User: Which surface of the target does this nanobody cover? The target is a UPF0033 domain-containing protein from Sulfuracidifex, or possibly one domain of it.

Target: MEEMDLTSLECPGPFMKVATKLMTEKNLELRVMFKDARCRSMILDAAKLIKCEILEDKNENGIFVIAIKKNGSVEDGSQKDIKLGGC

Starting nanobody: EVQLVESGGGLVEAGGSLRLSCVASGLTYKFFSMAWFRQVPGQEREFVSHISWSGGSTYYADSVKGRFTISRDNAKNAMYLQMNELKPDDTAVYYCAAGFPFVGGVRDPKWYQFWGQGTQVTVSS

Backbone model:
């Protein structure tokens, strides 16, 4: 599992790092740490859009921890254009 | 490796037309949004146009609306910008950008993960 400490980044930085991985990796197990609830919402929404499995979603002393798993690059071609949250 | 490659730039007289192309490769999630930005040396990148994956959502900067048309061909992973009635003020390096589907502010460069190297458009009077 790849781990990324993104606690030094401001929103949308943590989301942008996760989204880049989701767009470039065929298979991905990623655990990320960050400090902004708005980025949690964006990351979870992105993971659901791509049909990732959410392995972990918790807050430890003000640090959000999300773990996601992406299997392959096959996607549903009927996806709607979705506006995700912002910072 | 992700690559966005622009083409179609050049020198054109005012009132003329150009068609820019951008081809994307190396993305494992294929439903990405695309945009055109432009930049004059010493200035920040300026939003030109955005198109969603489906093509159902398009946005234009006010300065180009009615003159520029964005389109895409998803079978080729390509995006196009038809630029008509070109003005000297349109002179800039034009950049192709790609990002996660329809997030944040489509007009803000910070919401795009991948960028091309740019193609020069010069409009002479």
């Amino acid at each position: 599992m790849e781990e990324m400490d993104l606690t030094s980044l401001e929103c949308p930085g943590p989301f942008m790092k996760v989204a880049t991985k989701l767009m470039t990796e065929k298979n991905l197990e990623l655990r990320v740490m960050f400090k902004d609830a708005r980025c949690r919402s964006m990351i979870l929404d992105a993971a659901k859009l791509i049909k990732c499995e959410i392995l972990e979603d918790k807050n430890e002393n003000g640090i959000f921890v999300i773990a996601i798993k992406k299997n392959g690059s096959v996607e549903d071609g009927s996806q709607k254009d979705i506006k995700l949250g912002g910072c | 490796e992700v690559q966005l490659v622009e083409s179609g730039g050049g020198l054109v007289e005012a009132g003329g037309s150009l068609r820019l192309s951008c081809v994307a490769s190396g993305l494992t999630y294929k439903f990405f949004s695309m945009a055109w930005f432009r930049q004059v040396p010493g200035q920040e990148r300026e939003f030109v146009s955005h198109i969603s994956w489906s093509g159902g959502s398009t946005y234009y900067a006010d300065s180009v609306k009615g003159r520029f048309t964005i389109s895409r061909d998803n079978a080729k992973n390509a995006m196009y910008l038809q630029m008509n009635e070109l003005k000297p003020d349109d002179t800039a390096v034009y950049y192709c950008a790609a990002g996660f589907p329809f997030v944040g502010g489509v007009r803000d460069p910070k919401w795009y993960q991948f960028w091309g190297q740019g193609t020069q458009v010069t409009v002479s009077s």

Expert: It covers a largely hydrophobic helical face, including target Phe15, Ala19, Met23, Leu49 and Ile50, and the C-terminal loop from about Glu75 onward. The binder's CDR3 lies across the helices, CDR1 sits by target Met23, and CDR2 reaches target Asp81. Numbering is sequential along each chain, not by an antibody scheme. All structures and outcomes here are computed predictions, and none comes from an experiment.

User: With the starting design as the reference, what do Lys30His, Phe102His and Phe114Leu do?

Expert: That design ranks far lower. In the reference, binder Phe102 lies against target Ile82 and Lys83 and shares a backbone hydrogen bond with Leu84. Phe114 covers target Thr20, Met23 and Thr24, while Lys30 grazes target Glu75. The variant has no reliable placement, so weaker hydrophobic packing is only a possible cause.

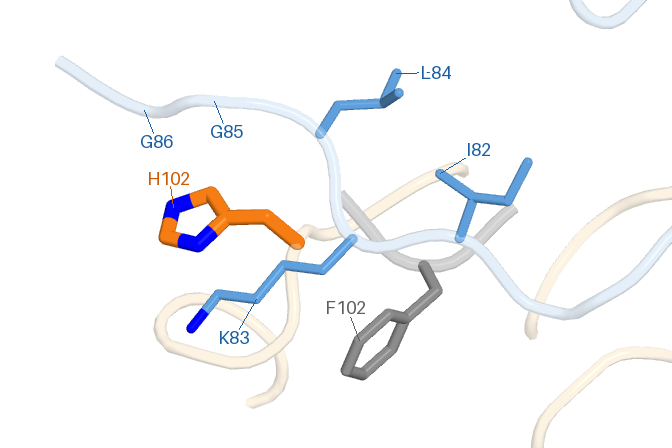
Phe102His, laid onto the reference pose, near target Ile82, Lys83 and Leu84, with the old side chain gray, the new one orange and target residues blue. Each close-up shows one of several predicted models, with close polar atoms joined by dashes; the discussion ignores those that don't recur across predictions.

User: What about Phe102Val with Gln113Asn, both in CDR3?

Expert: This pair scores above the reference and replaces it. Val102 gives up the backbone bond but touches target Phe15 and Leu84. Gln113 merely rests against target Met16 and Thr20, whereas Asn113 hydrogen-bonds to Thr20 and the Met16 backbone. The shorter amide may suit the helix's polar groups better, though neither mutation is tested alone.

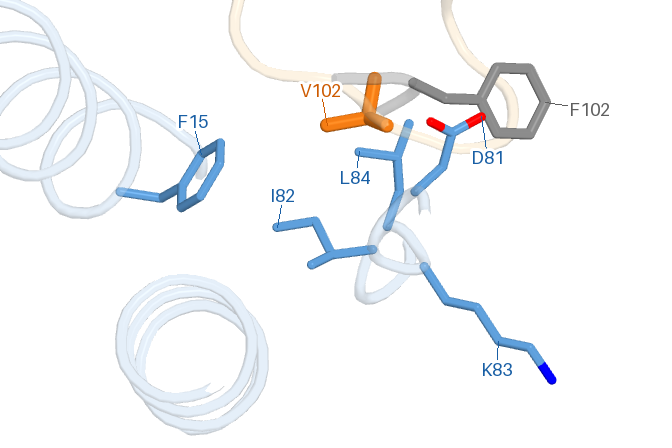
Phe102Val beside target Phe15, Ile82, Lys83 and Leu84.

User: How do Gly105Tyr and Phe114Thr fare?

Expert: They score far below the new reference, and their pose is uncertain. Binder Gly105 only brushes target Leu84, but tyrosine adds bulk to the loop. Threonine probably cannot cover target Thr20, Met23 and Thr24 as the Phe114 ring does. Either could be responsible.

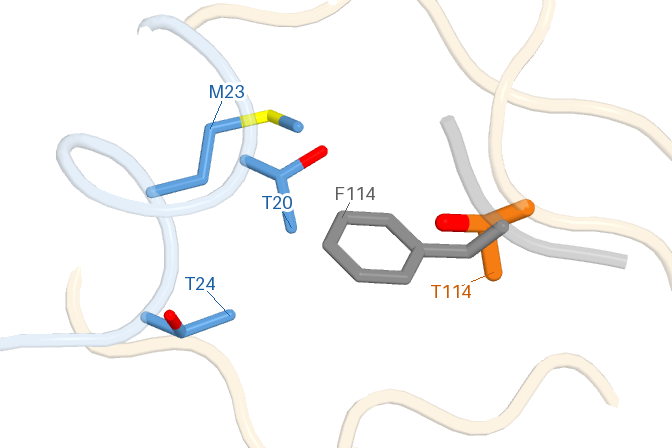
Phe114Thr with target Thr20, Met23 and Thr24.

User: And Tyr29Trp, Phe100Asp and Gly105Ser?

Expert: The design ranks far lower, with no dependable pose. In the reference, binder Phe100 sits among target Phe15, Ala19, Met23, Ala46, Leu49, Ile50 and Ile82, where burying a charged aspartate should be costly. The other mutations may contribute, since Tyr29 contacts target Met23 and Ile50, and Gly105 lies near target Leu84.

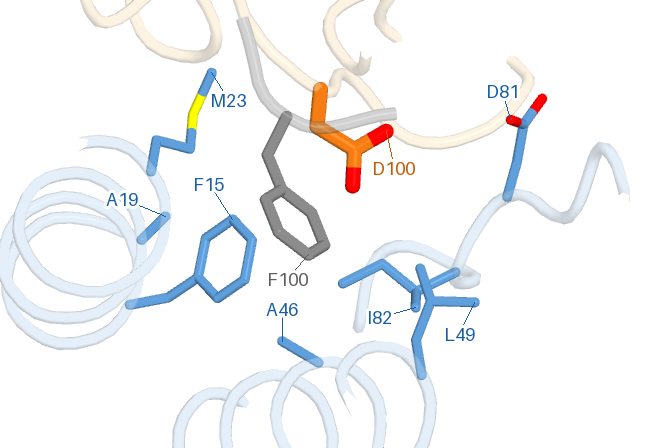
Phe100Asp, laid onto the reference pose, among target Phe15, Ala19, Met23, Ala46 and Leu49.

User: What happens with Gly104Glu and Asn113Ile?

Expert: Together they rank lower. Binder position 104 goes from skimming target Leu84 to resting on Lys83. Ile113 touches target Met16, Ala19 and Thr20, but its side chain cannot make asparagine's hydrogen bonds, a plausible cost. Binder Val102 also loses target Phe15.

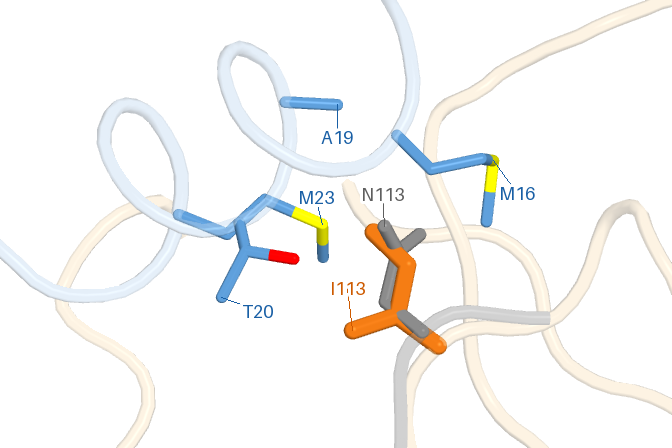
Asn113Ile against target Met16, Ala19, Thr20 and Met23.

User: Where does Ser52Thr with Phe114Gln land?

Expert: It scores far below the reference and cannot be placed with confidence. Ser52, in CDR2, has no consistent contact in the reference. Suspicion therefore leans toward position 114, where a polar amide replaces the ring covering target Met23.

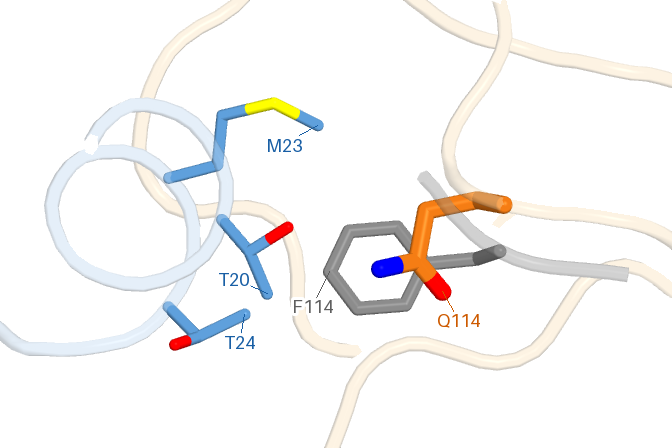
Phe114Gln with target Thr20, Met23 and Thr24.

User: What of Thr28Ser, Tyr29Glu and Tyr112Asp?

Expert: These rank far lower. In the reference, binder Thr28 and Tyr29 both hydrogen-bond to the backbone of target Met23, and Thr28 also bonds to target Lys70. Tyr112 hardly reaches target Met16. The new contacts are unresolved, but glutamate's charge seems ill suited to target Met23 and Ile50, where the Tyr29 ring rests.

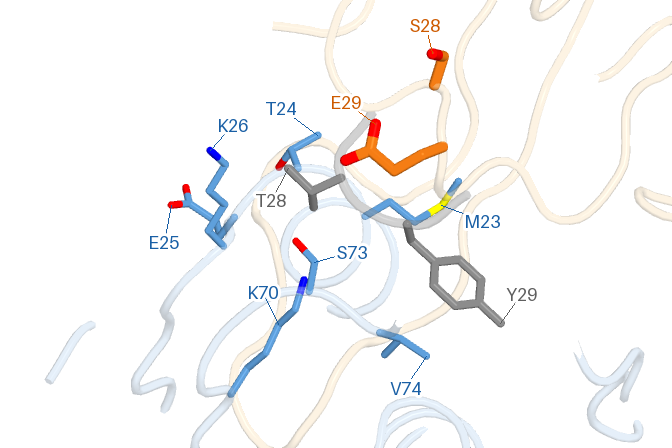
Thr28Ser and Tyr29Glu, laid onto the reference pose, near target Met23, Thr24, Glu25 and Lys70.

User: How about Pro101Ile and Trp111His?

Expert: The pair scores far below the reference, without a trustworthy pose. Binder Trp111 spans target Pro12, Phe15, Met16, Met42, Leu84 and Cys87, probably too broad a patch for histidine. Pro101 touches target Asp81 and makes a backbone bond with Ile82, so losing its rigid ring may also matter.

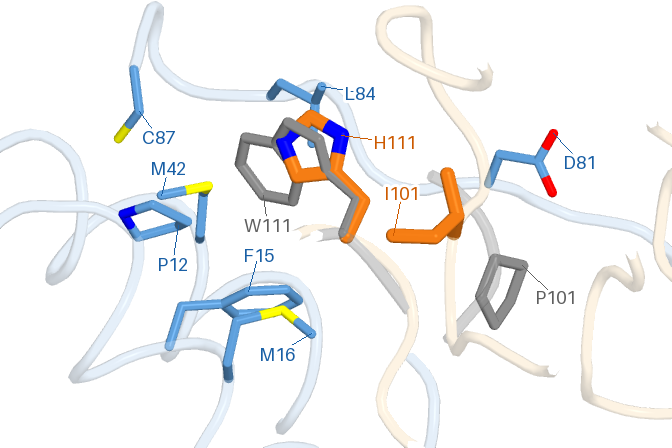
Trp111His and Pro101Ile, laid onto the reference pose, with target Pro12, Phe15, Met42 and Asp81.

User: Suppose the mutations are Phe100Ile, Pro101Ile and Asn113Ile?

Expert: That design ranks far lower. Of the target pocket around binder Phe100, Ile100 keeps only Met23. Ile101 loses the backbone bond to target Ile82, and Ile113 trades hydrogen bonds for packing on the helix. Hydrophobicity alone apparently does not replace shape and polar pairing.

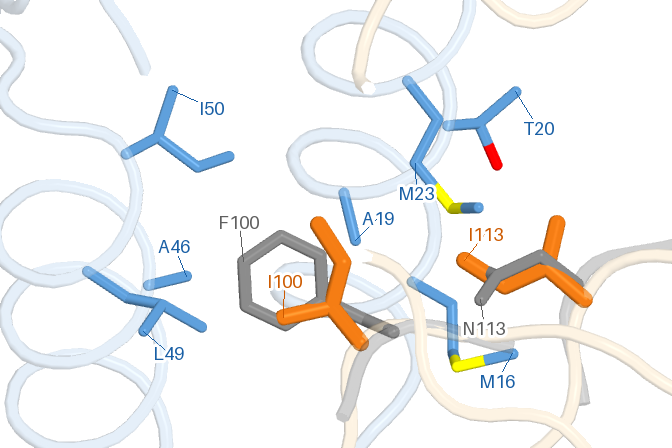
Phe100Ile and Asn113Ile with target Met16, Thr20, Met23, Leu49 and Ile50.

User: In CDR1, what do Leu27Val, Lys30Asn and Phe31Tyr do?

Expert: They score far below the reference. The shorter Val27 nearly lets go of target Met23, and neutral Asn30 loses the salt bridge to target Glu75. Position 31 moves from target Asp76 and Gly77 to Ile50. The pose shifts and binder Tyr29 loses its backbone bond with target Met23, so the harm may be spread across the loop.

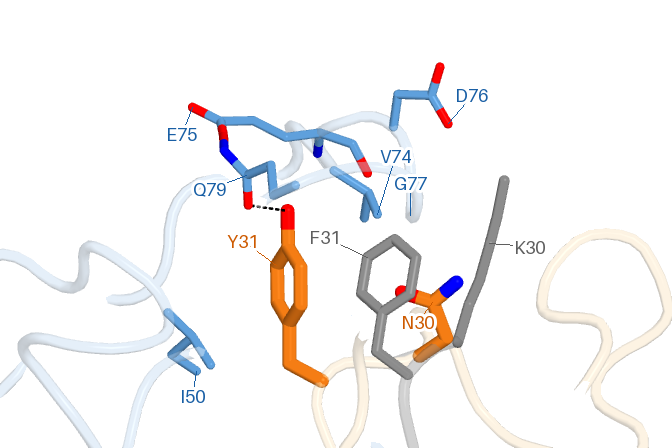
Phe31Tyr and Lys30Asn near target Ile50, Glu75, Asp76 and Gly77.

User: What about Phe31Gly, Val102Phe and Gly105Asn?

Expert: This design ranks higher and becomes the reference. Where Val102 touches target Phe15 and Leu84, the restored Phe102 reaches Leu49, Lys80 and Ile82 and regains the Leu84 backbone bond. Binder Phe100 adds target Leu22 and Leu84 but loses Ile82. Gly31 gives up target Asp76 and Gly77, and Asn105 makes no lasting contact. Better CDR3 packing may outweigh the losses, which include binder Thr28's bond to target Lys70, but no single mutation can be credited.

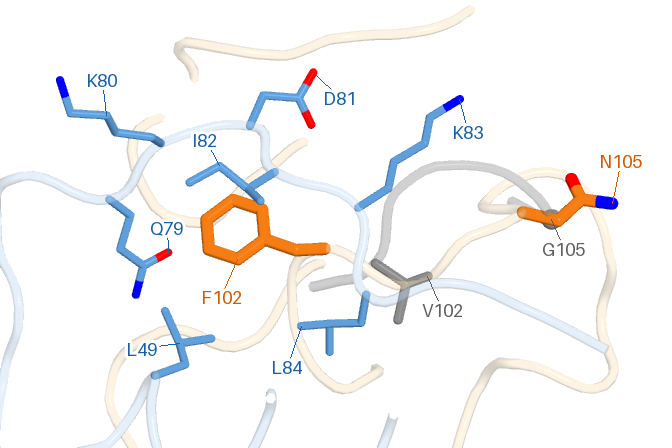
Val102Phe and Gly105Asn with target Leu49, Lys80, Ile82 and Leu84.

User: How do Leu27Val, Pro101Phe and Phe114Ser compare?

Expert: They rank lower than this reference. Binder Pro101 only skirts target Leu49 and Leu84, but Phe101 enters the pocket that Phe100 otherwise fills, and Phe100 leaves target Phe15 for Thr20. One ring seems simply to displace another. Meanwhile Ser114 loses its hold on the helix, and Val27 scarcely reaches target Met23.

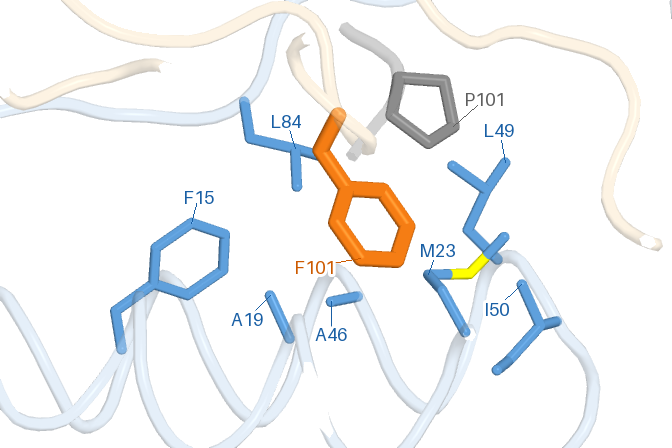
Pro101Phe among target Phe15, Ala19, Met23, Leu49 and Ile50.

User: And Gly26Glu with Ser57Phe?

Expert: The result scores below the reference. In CDR2, Ser57 hydrogen-bonds to target Asp81, whereas Phe57 can only lean on it, probably a poorer match for a carboxylate. Binder Ser52 and Ser54 gain bonds to that aspartate, but Phe102 loses target Leu49 and Lys80. Binder Glu26 lacks even glycine's faint contact with target Thr24.

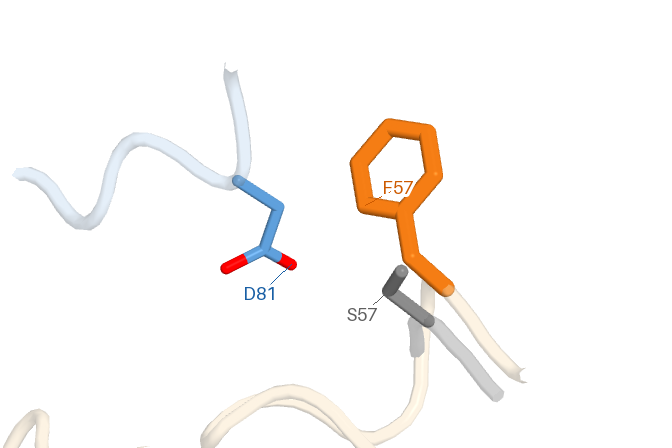
Ser57Phe beside target Asp81.

User: What comes of Thr28Gln, Val103Tyr and Asn113Leu?

Expert: The combination ranks lower. Binder Gln28 keeps a backbone bond with target Met23 and adds bonds to Lys70 and Ser73. Tyr103 extends beyond target Phe15 to Met42 and Asp45. However, Leu113 forfeits the hydrogen bonds to target Met16 and Thr20, and binder Tyr29 and Gly104 lose backbone bonds to target Met23 and Gly85, respectively. Those losses may outweigh the gains.

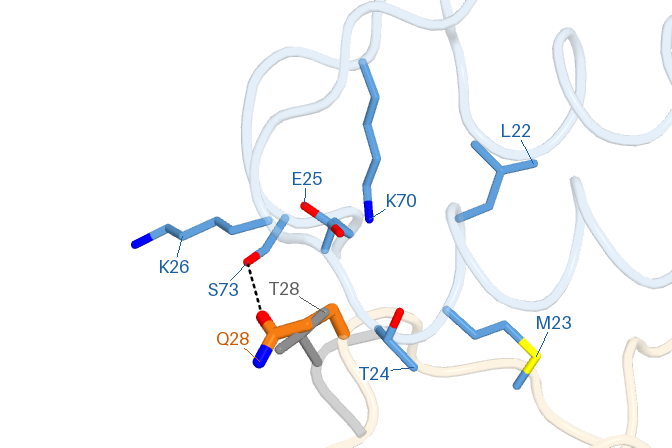
Thr28Gln near target Met23, Thr24, Glu25, Lys70 and Ser73.

User: What do Gly26Glu, Tyr29Trp and Gly31Ala give?

Expert: They give a design scoring far below the reference. Binder Trp29 keeps target Met23 and Ile50 and adds Asp76, but lacks tyrosine's backbone bond to Met23. Binder Phe100 also loses target Ile50, suggesting that the larger ring crowds the site. Neither Glu26 nor Ala31 engages the target steadily.

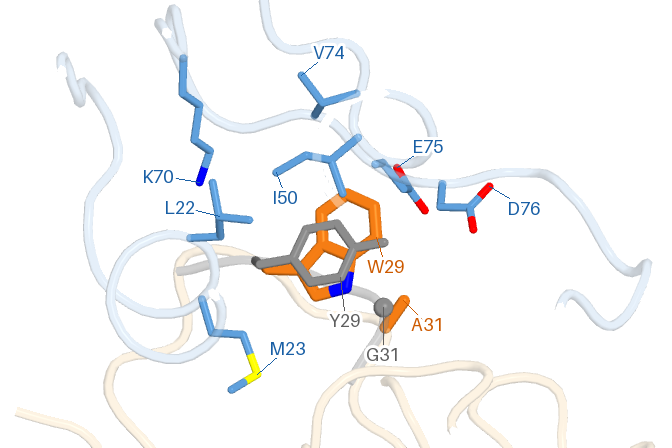
Tyr29Trp and Gly31Ala near target Met23, Ile50, Glu75 and Asp76.

User: How does Gly31Lys with Asn113Gln do?

Expert: It ranks lower. Binder Lys31 gains a contact with target Gly77. Gln113 still touches target Met16 and Thr20 but bonds to neither, which fits the idea that amide length matters, although Lys31 may share the blame.

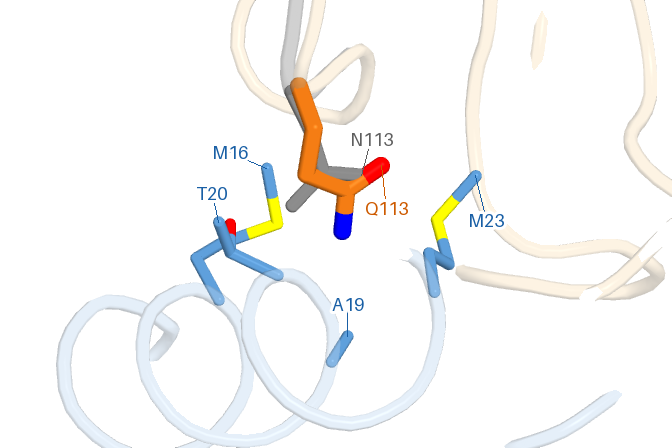
Asn113Gln against target Met16, Ala19, Thr20 and Met23.

User: And Gly31Tyr, Val106Pro and Lys110Ala?

Expert: That set scores far below the reference. Binder Tyr31 gains contacts with target Asp76 and Gln79, including a hydrogen bond to the Asp76 backbone. Ala110 only grazes target Pro12, where lysine rests against it, and position 106 has no stable contact either way. The contacts do not explain so large a drop, though proline might distort CDR3.

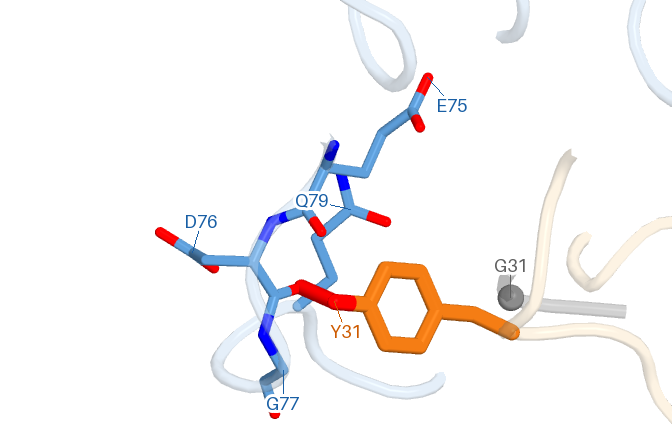
Gly31Tyr near target Glu75, Asp76, Gly77 and Gln79.

User: Which design ranks highest overall?

Expert: The one carrying Phe31Gly, Gly105Asn and Gln113Asn, with position 102 back to phenylalanine. It ranks far higher than the start, and its interface is predicted with confidence.

Its sequence: EVQLVESGGGLVEAGGSLRLSCVASGLTYKGFSMAWFRQVPGQEREFVSHISWSGGSTYYADSVKGRFTISRDNAKNAMYLQMNELKPDDTAVYYCAAGFPFVGNVRDPKWYNFWGQGTQVTVSS

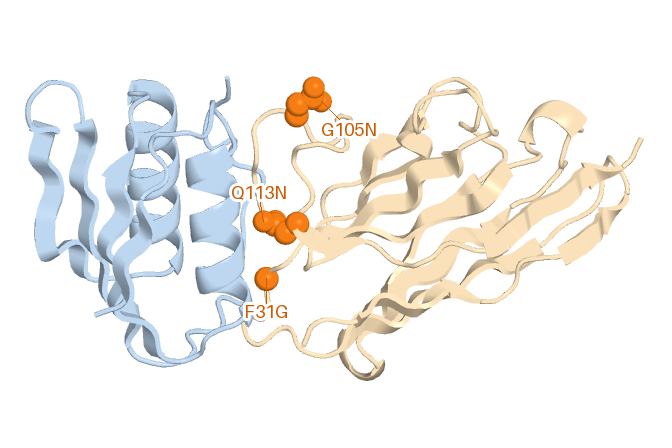
The whole final complex, with the target pale blue, the binder pale orange and side chains that differ from the start as orange spheres.

User: What does this target want from a binder?

Expert: The predictions favor aromatic CDR3 side chains over the hydrophobic face: Phe100 in the pocket lined by target Phe15, Met23 and Leu49, Trp111 by target Pro12 and Met42, and Phe114 over target Thr20, Met23 and Thr24. Phe102 follows the target's C-terminal loop, though valine there also appears in an improved design.

They also favor well-placed polar groups: the short amide of Asn113 at target Met16 and Thr20, a CDR2 hydroxyl at target Asp81, and backbone bonds from Thr28 and Tyr29 to target Met23, with Leu27 packed alongside. Binder position 31 needs no side chain in the best design.

They disfavor designs that put charge at binder position 29 or 100, enlarge Tyr29, replace Pro101 or Asn113, or shrink the aromatics at 100, 111 or 114. Because every design combines mutations, each of these preferences remains an inference.